A proline on a loop beside the β-strands is the landmark of this site on a single-stranded DNA-binding protein from Eubacteriales. The binder is a helical miniprotein of 89 residues. Every structure and outcome here is computed, and none is measured.

Target: MNCVSLVGRLTKDPELRYIPGSGTPVATFTIAIDRDYSKKDGTKDTDFIFIEVMGKTAEYVSSYITKGRLVSIQGSIRVDNYQDQSGERKNFTKVSAKRVKSLSSIKKSAIEEPEFQPIDDNDVPF

Starting binder: GLSEEDRANVRFLADAVYGYQYGEDDEFMEILKRYLSPEQIQLLFSAYMQVTYGEISEEEAMRMLAPFVEDFRRAARRLRERLRAKAAQ

Modelled complex:
């Protein structure tokens, strides 16, 4: 079981690109999440979590979700492995999001669409 | 600097290398492996990751990849040909 749920705020606007061939949209962004635990000096650490979304949800996110928005993320952890120019092995941990929901204080009209994610079938990772 | 076409080939291949790692069928990655060394593929992936995560600029990535633009031209041409052929089926 690889499942994660997060709530945080975007640090900047999402970036959108498309995979050659399939044309699958891919949106990427980072969310900031303050830890519940304060350090001895009274400051809080912040976790910065990289989020990747594919499919129709990616186009939705890139169109409607902007820097500073509070969002909930439902997805799974993925780890990319690579080597840098010096030949050292590195890894990068990200969340592959199936669902992204805006939780911002934006006033929602009475005719707002149901709270659904754009589609349920965008969880195919290729 | 690199020509506009060379920059487009680099972006295309980097997007492909990044995107194809998620596929269950490696057909297109096998095409890339035929025309690019494992080191070149890893460098494309590394450049993509470093630009995406803000570690280097796109211009820095292009300078890093510039020595291989001839190989990238061939690989990009072949991948585009295969994609076009598959779309026509």

That proline is target P20. Binder helix 1 runs past it toward target E52 and K94, while helix 3 lies against target F50, Y82 and F92.

### Trial 1: Y22W/L83Y

Binder Y22 hydrogen-bonds to target E52 and K94 and touches M54 and R78; L83 rests on target P20 and G21. The variant ranks about level with the start, which stays the running best. W22 keeps only M54, and Y83 only G21. New contacts from helix 3 may offset these losses.

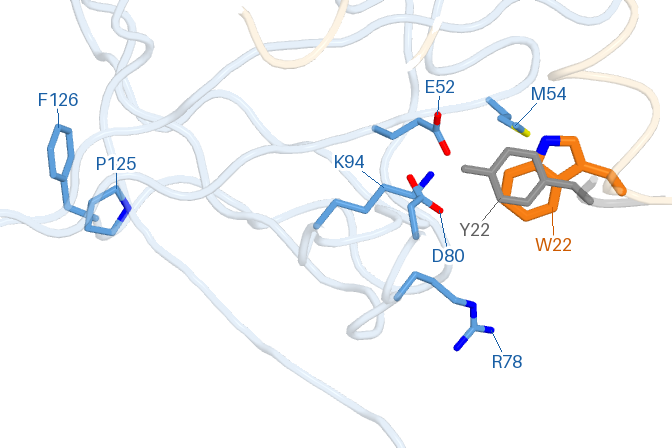
Y22W near target E52, M54 and K94, with the old side chain gray, the new one orange and target residues blue. In every panel, a dashed line is a polar contact in that particular model; a bond that most other predictions lack is treated as absent in the text.

### Trial 2: D15L/T52I

In helix 1, D15 forms a salt bridge with target R17 and touches P20; in helix 3, T52 meets target F50. This pair ranks higher and becomes the running best. L15 lies against R17 and P20, and I52 keeps F50. Extra nonpolar contact plausibly helps, though either edit could be responsible.

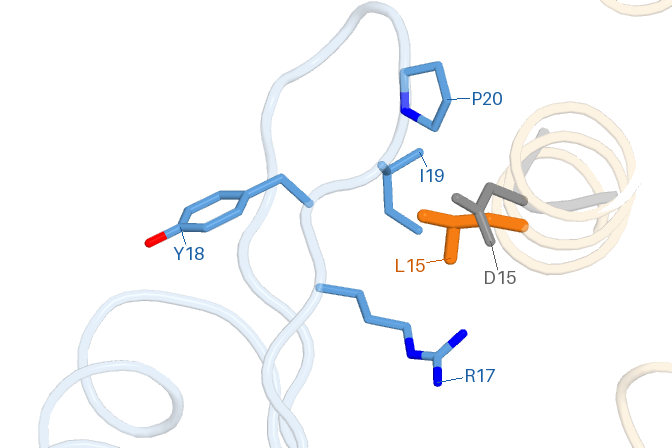
D15L beside target R17 and P20.

### Trial 3: L15D/S46P

L15 covers target R17 and P20, and S46 touches target Y82. The result ranks lower and is dropped. No reliable binding pose emerges, so contacts cannot explain it, but proline may disrupt helix 3.

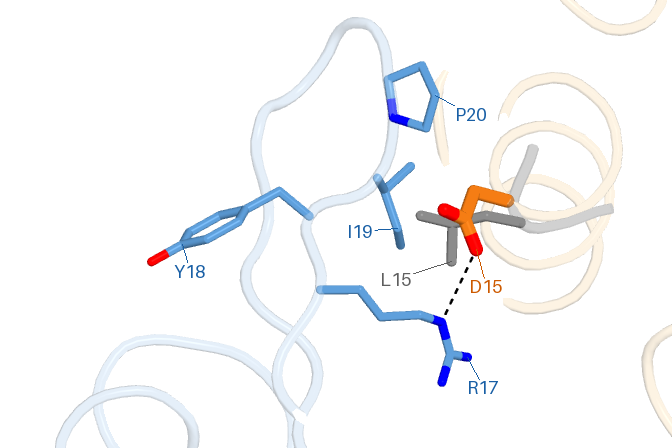
L15D beside target R17 and P20.

### Trial 4: Q50E/E55K

Binder Q50 and loop residue E55 both touch target F92. The ranking hardly moves, and neither edit is kept. K55 still meets F92, while E50 hydrogen-bonds to target Y82 but approaches the negative D84, perhaps cancelling any benefit.

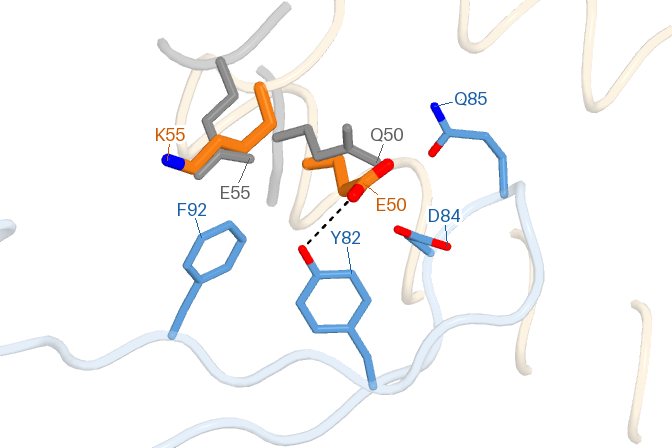
Q50E/E55K near target Y82, D84 and F92.

### Trial 5: F12V/M64S

F12 sits on target P20, and M64 in helix 4 grazes target Q85. The edited design ranks lower. V12 still reaches P20 and S64 hydrogen-bonds to Q85, but binder Y20 loses its hold on target I19 and P20. Valine may support this patch less well than a broad ring.

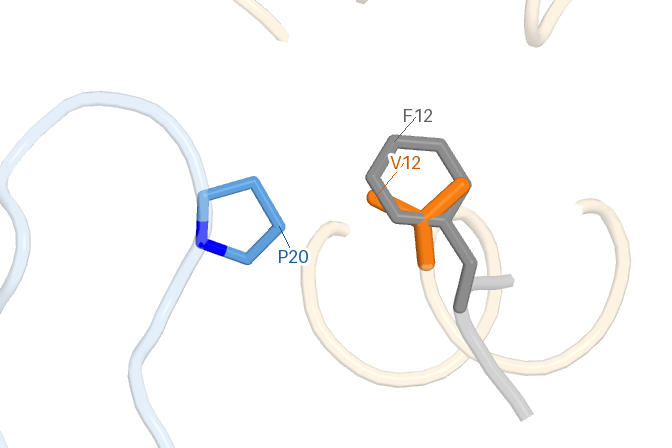
F12V against target P20.

### Trial 6: L15D/Q42V

L15 lies on target R17 and P20, while Q42 skims target Y82 and Q83. Together the edits rank lower. V42 brushes Q83, D15 touches R17 and P20 without a salt bridge, and binder Y20 loses its contacts there. Taken with trials 2 and 3, this suggests position 15 prefers leucine, although it never changes alone.

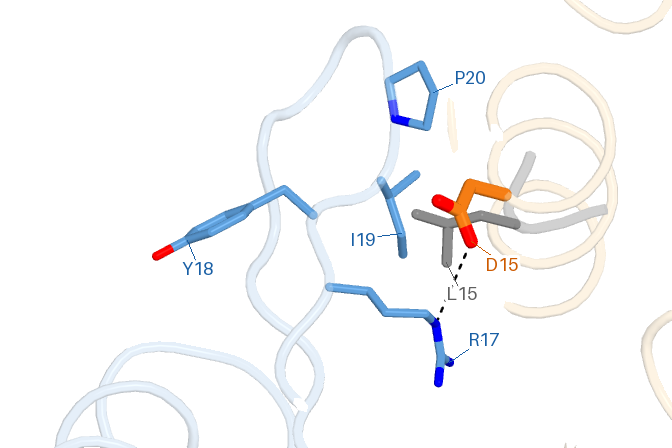
L15D alongside target R17, I19 and P20.

### Trial 7: E55L/M64Q

E55 contacts target F92, and M64 only just reaches target Q85. The variant ranks higher, so both edits carry forward. L55 stays on F92 and Q64 settles against Q85. Leucine likely suits an aromatic neighbour better than a carboxylate does, but the closer glutamine contact may also count.

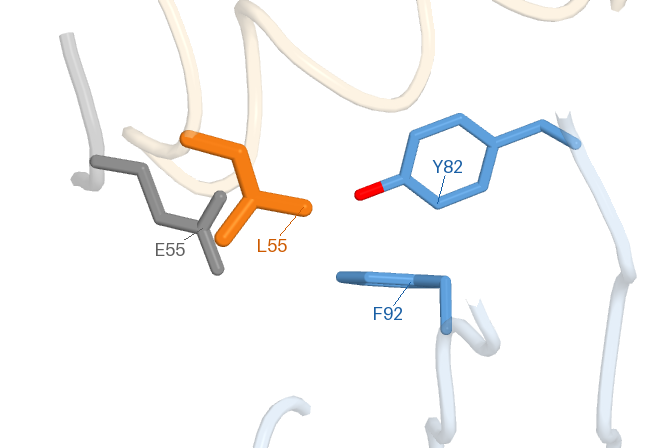
E55L near target Y82 and F92.

### Trial 8: A16F/Y22N

A16 touches target P20; Y22 hydrogen-bonds to target E52 and leans on M54. This combination ranks lower than the new running best. F16 retains P20, N22 retains only M54, and binder Y20 loses target I19 and P20. Asparagine is probably too short to reach E52, and phenylalanine may crowd the loop.

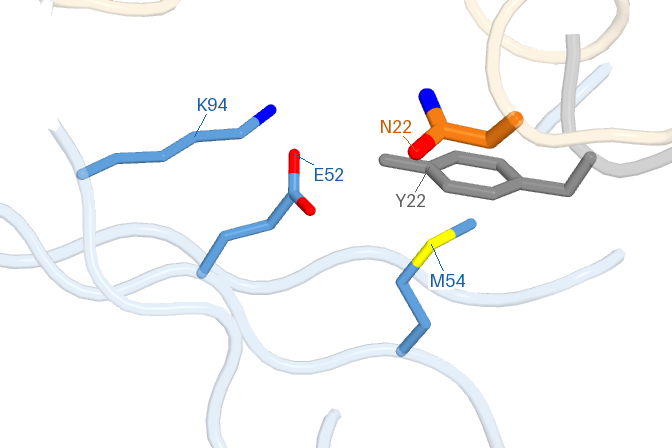
Y22N near target E52, M54 and K94.

### Trial 9: A16D/Y48R

A16 rests on target P20, and Y48 lightly contacts target R17. The design ranks far lower, with no dependable pose to inspect. A carboxylate against proline and an arginine beside another arginine are both plausible liabilities.

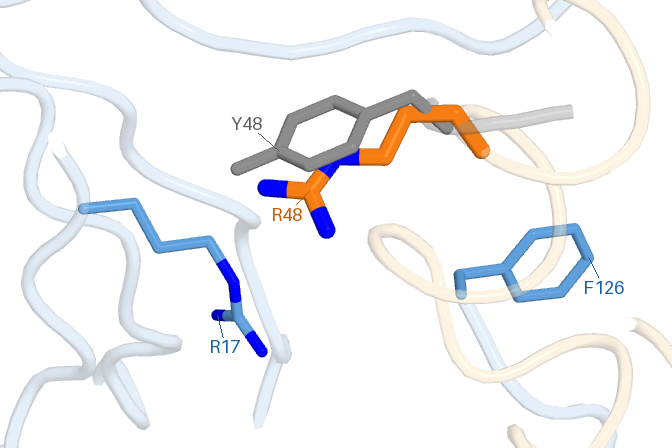
Y48R near target R17.

### Trial 10: Y20F/Y53F

Binder Y20 touches target I19 and P20 and hydrogen-bonds to the P20 backbone; Y53 lies against target T28, F50 and F92. Without the two hydroxyls, the binder ranks lower. F53 keeps its neighbours, whereas F20 merely grazes P20, making the lost backbone bond the likelier cause.

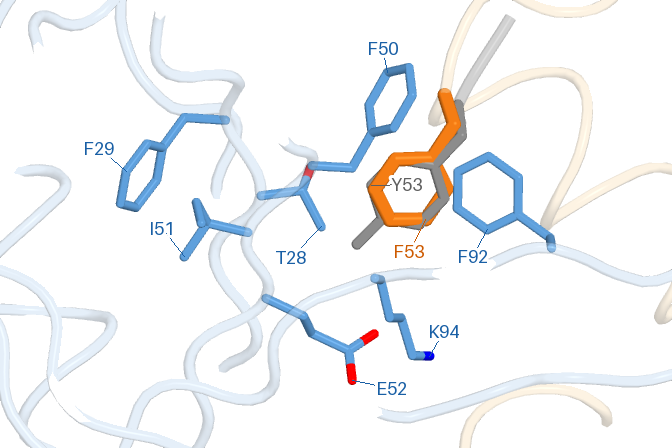
Y53F among target T28, F50 and F92.

### Trial 11: F45R/M49Q

In helix 3, F45 and M49 both contact target D80, and M49 also meets target F92. The pair ranks higher and joins the running best. R45 hydrogen-bonds to the backbone of target N81, and Q49 skims D80 through Y82. Polar side chains may suit this acidic edge. Elsewhere, binder E24 engages target I19, S22 and T24 as Y20 loses its backbone bond, so the cause need not be local.

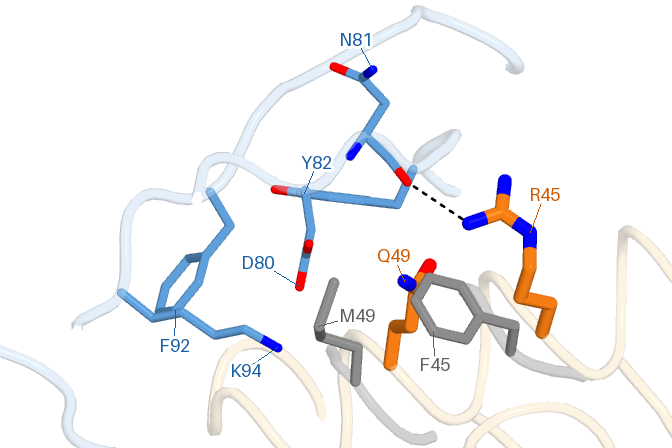
F45R/M49Q near target D80, N81 and Y82.

### Trial 12: S46V/K86R

S46 now hydrogen-bonds to the backbone of target Q83; K86 in helix 5 has no lasting target contact. The outcome is a lower rank. V46 touches target Y82, R86 stays unengaged, and binder Q50 also loses its bond to Q83. Valine lacks serine's hydroxyl, which probably matters along this strand.

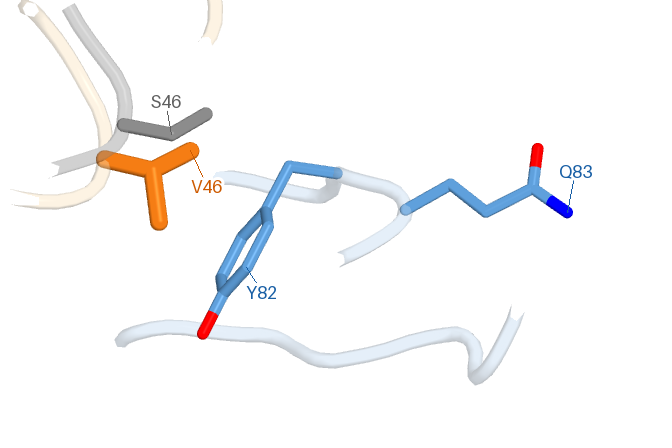
S46V beside target Y82 and Q83.

### Trial 13: Y18G/Y53R

Binder Y18 hydrogen-bonds to target E52 and K94, while Y53 sits against target F50 and F92 and bonds to D80. This variant ranks far lower and cannot be placed reliably. Glycine removes a bonding side chain and may loosen helix 1, and arginine may fit the aromatic patch poorly.

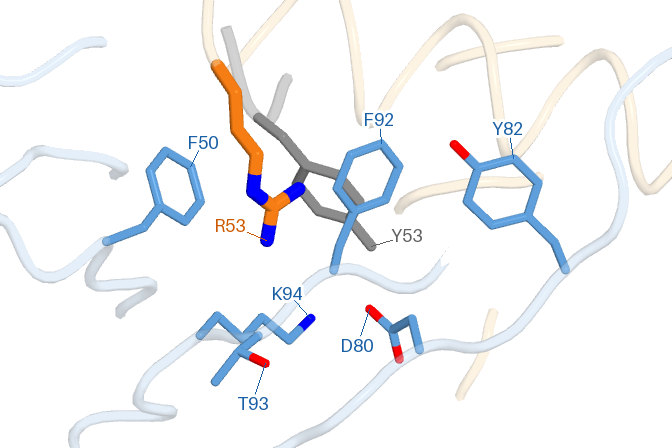
Y53R near target F50, D80 and F92.

### Trial 14: E24G/Q49Y

Loop residue E24 touches target I19 and hydrogen-bonds to S22 and T24; Q49 brushes target D80 through Y82. These edits rank lower. Y49 gains a hydrogen bond to D80 and lies on Y82, but G24 makes no steady contact. That loss, or added loop flexibility, may outweigh the gain.

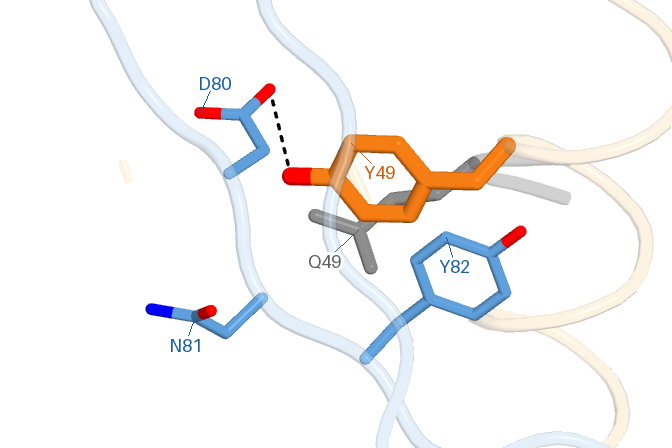
Q49Y beside target D80, N81 and Y82.

### Trial 15: G19A/E24N

Binder G19 grazes target I19, which E24 also contacts while bonding to target S22 and T24. Small as the edits are, the design ranks far lower. A19 presses on I19, and N24 loses the hydrogen bonds. The added methyl might hold the target loop away, but its effect cannot be separated from shortening position 24.

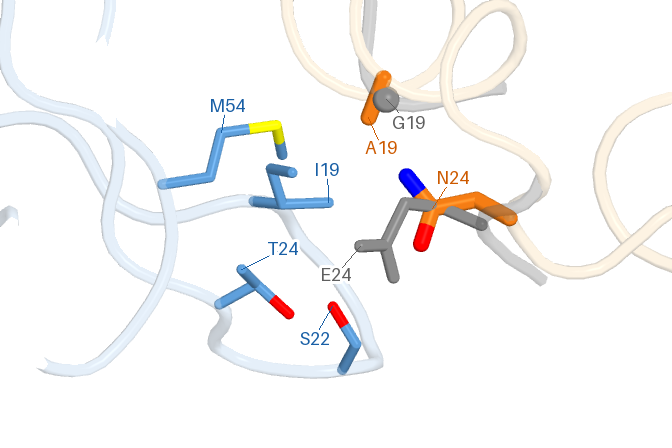
G19A/E24N near target I19, S22 and T24.

### Trial 16: F12A/Y22W

F12 covers target P20; Y22 bonds to target E52 and K94 and touches M54 and R78. The pair ranks far lower. A12 scarcely reaches P20, and W22 meets E52 and M54 without hydrogen bonds. Since Y22W is tolerated in trial 1, suspicion falls on F12A, although the background and partner edit differ.

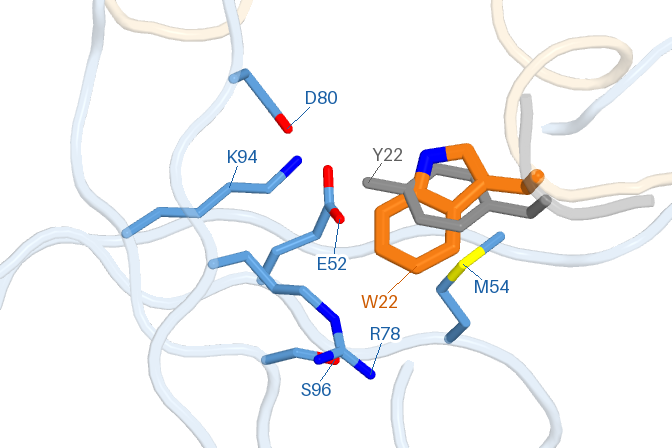
Y22W among target E52, M54, R78 and K94.

### Trial 17: E24L/R34G

E24 contacts target I19, S22 and T24, whereas R34 in helix 2 has no steady target partner. The variant ranks higher and takes over as the running best. L24 nestles against I19 and T24, G34 remains out of contact, and binder D25 gains hydrogen bonds to the backbone of target G21 and S22. Unlike glycine or asparagine, leucine keeps firm contact with I19, perhaps letting its neighbour take over the polar role.

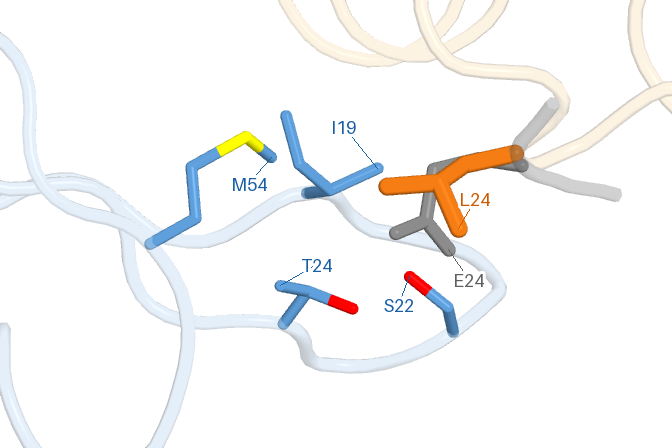
E24L beside target I19, S22 and T24.

### Trial 18: S46I/Y53D

S46 bonds to the backbone of target Q83, and Y53 contacts target F50, D80 and F92. The design ranks far lower, and its pose is too uncertain to read. Isoleucine cannot make serine's hydrogen bond, while aspartate gives up the ring and may repel D80.

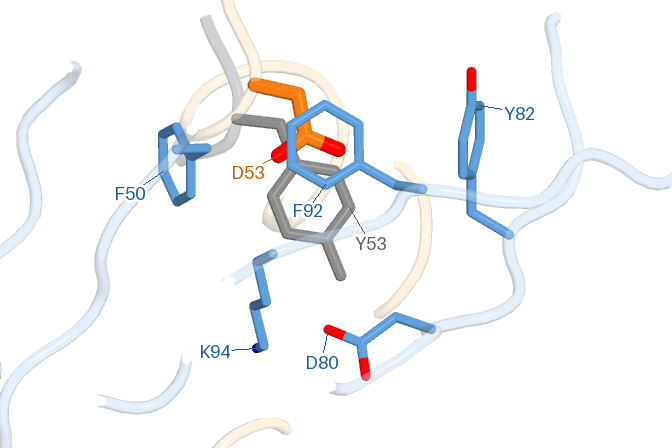
Y53D laid onto the earlier design's pose, near target F50, D80 and F92.

### What this target wants

The overall best comes from trial 17 and ranks far higher than the start. It carries D15L/E24L/R34G/F45R/M49Q/T52I/E55L/M64Q, and its interface is predicted with confidence.

Final binder: GLSEEDRANVRFLALAVYGYQYGLDDEFMEILKGYLSPEQIQLLRSAYQQVIYGLISEEEAMRQLAPFVEDFRRAARRLRERLRAKAAQ

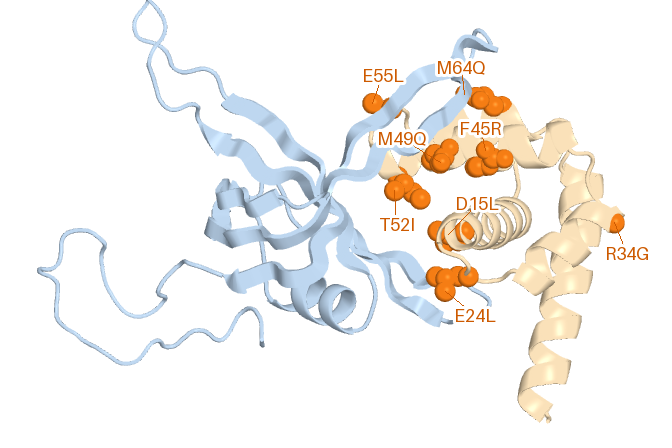
The final complex, with the target pale blue, the binder pale orange and side chains that differ from the start as orange spheres.

The predictions favor nonpolar cover around target I19 and P20: a ring at binder position 12, leucines at 15 and 24, and small residues at 16 and 19, with D25 bonding to the loop backbone. On the strands, they favor binder tyrosines at 18 and 22 to reach target E52 and K94, and at 53 to cover target F50 and F92 while bonding to D80. Binder L55 extends that nonpolar patch, S46 and Q50 bond to the backbone of target Q83, and polar residues suit binder positions 45, 49 and 64.

Because the edits come in pairs, these preferences are inferences. The predictions argue against shrinking the binder's interface aromatics, placing aspartate at 15, 16 or 53, and trading the hydroxyl at 46 for proline or a branched nonpolar side chain.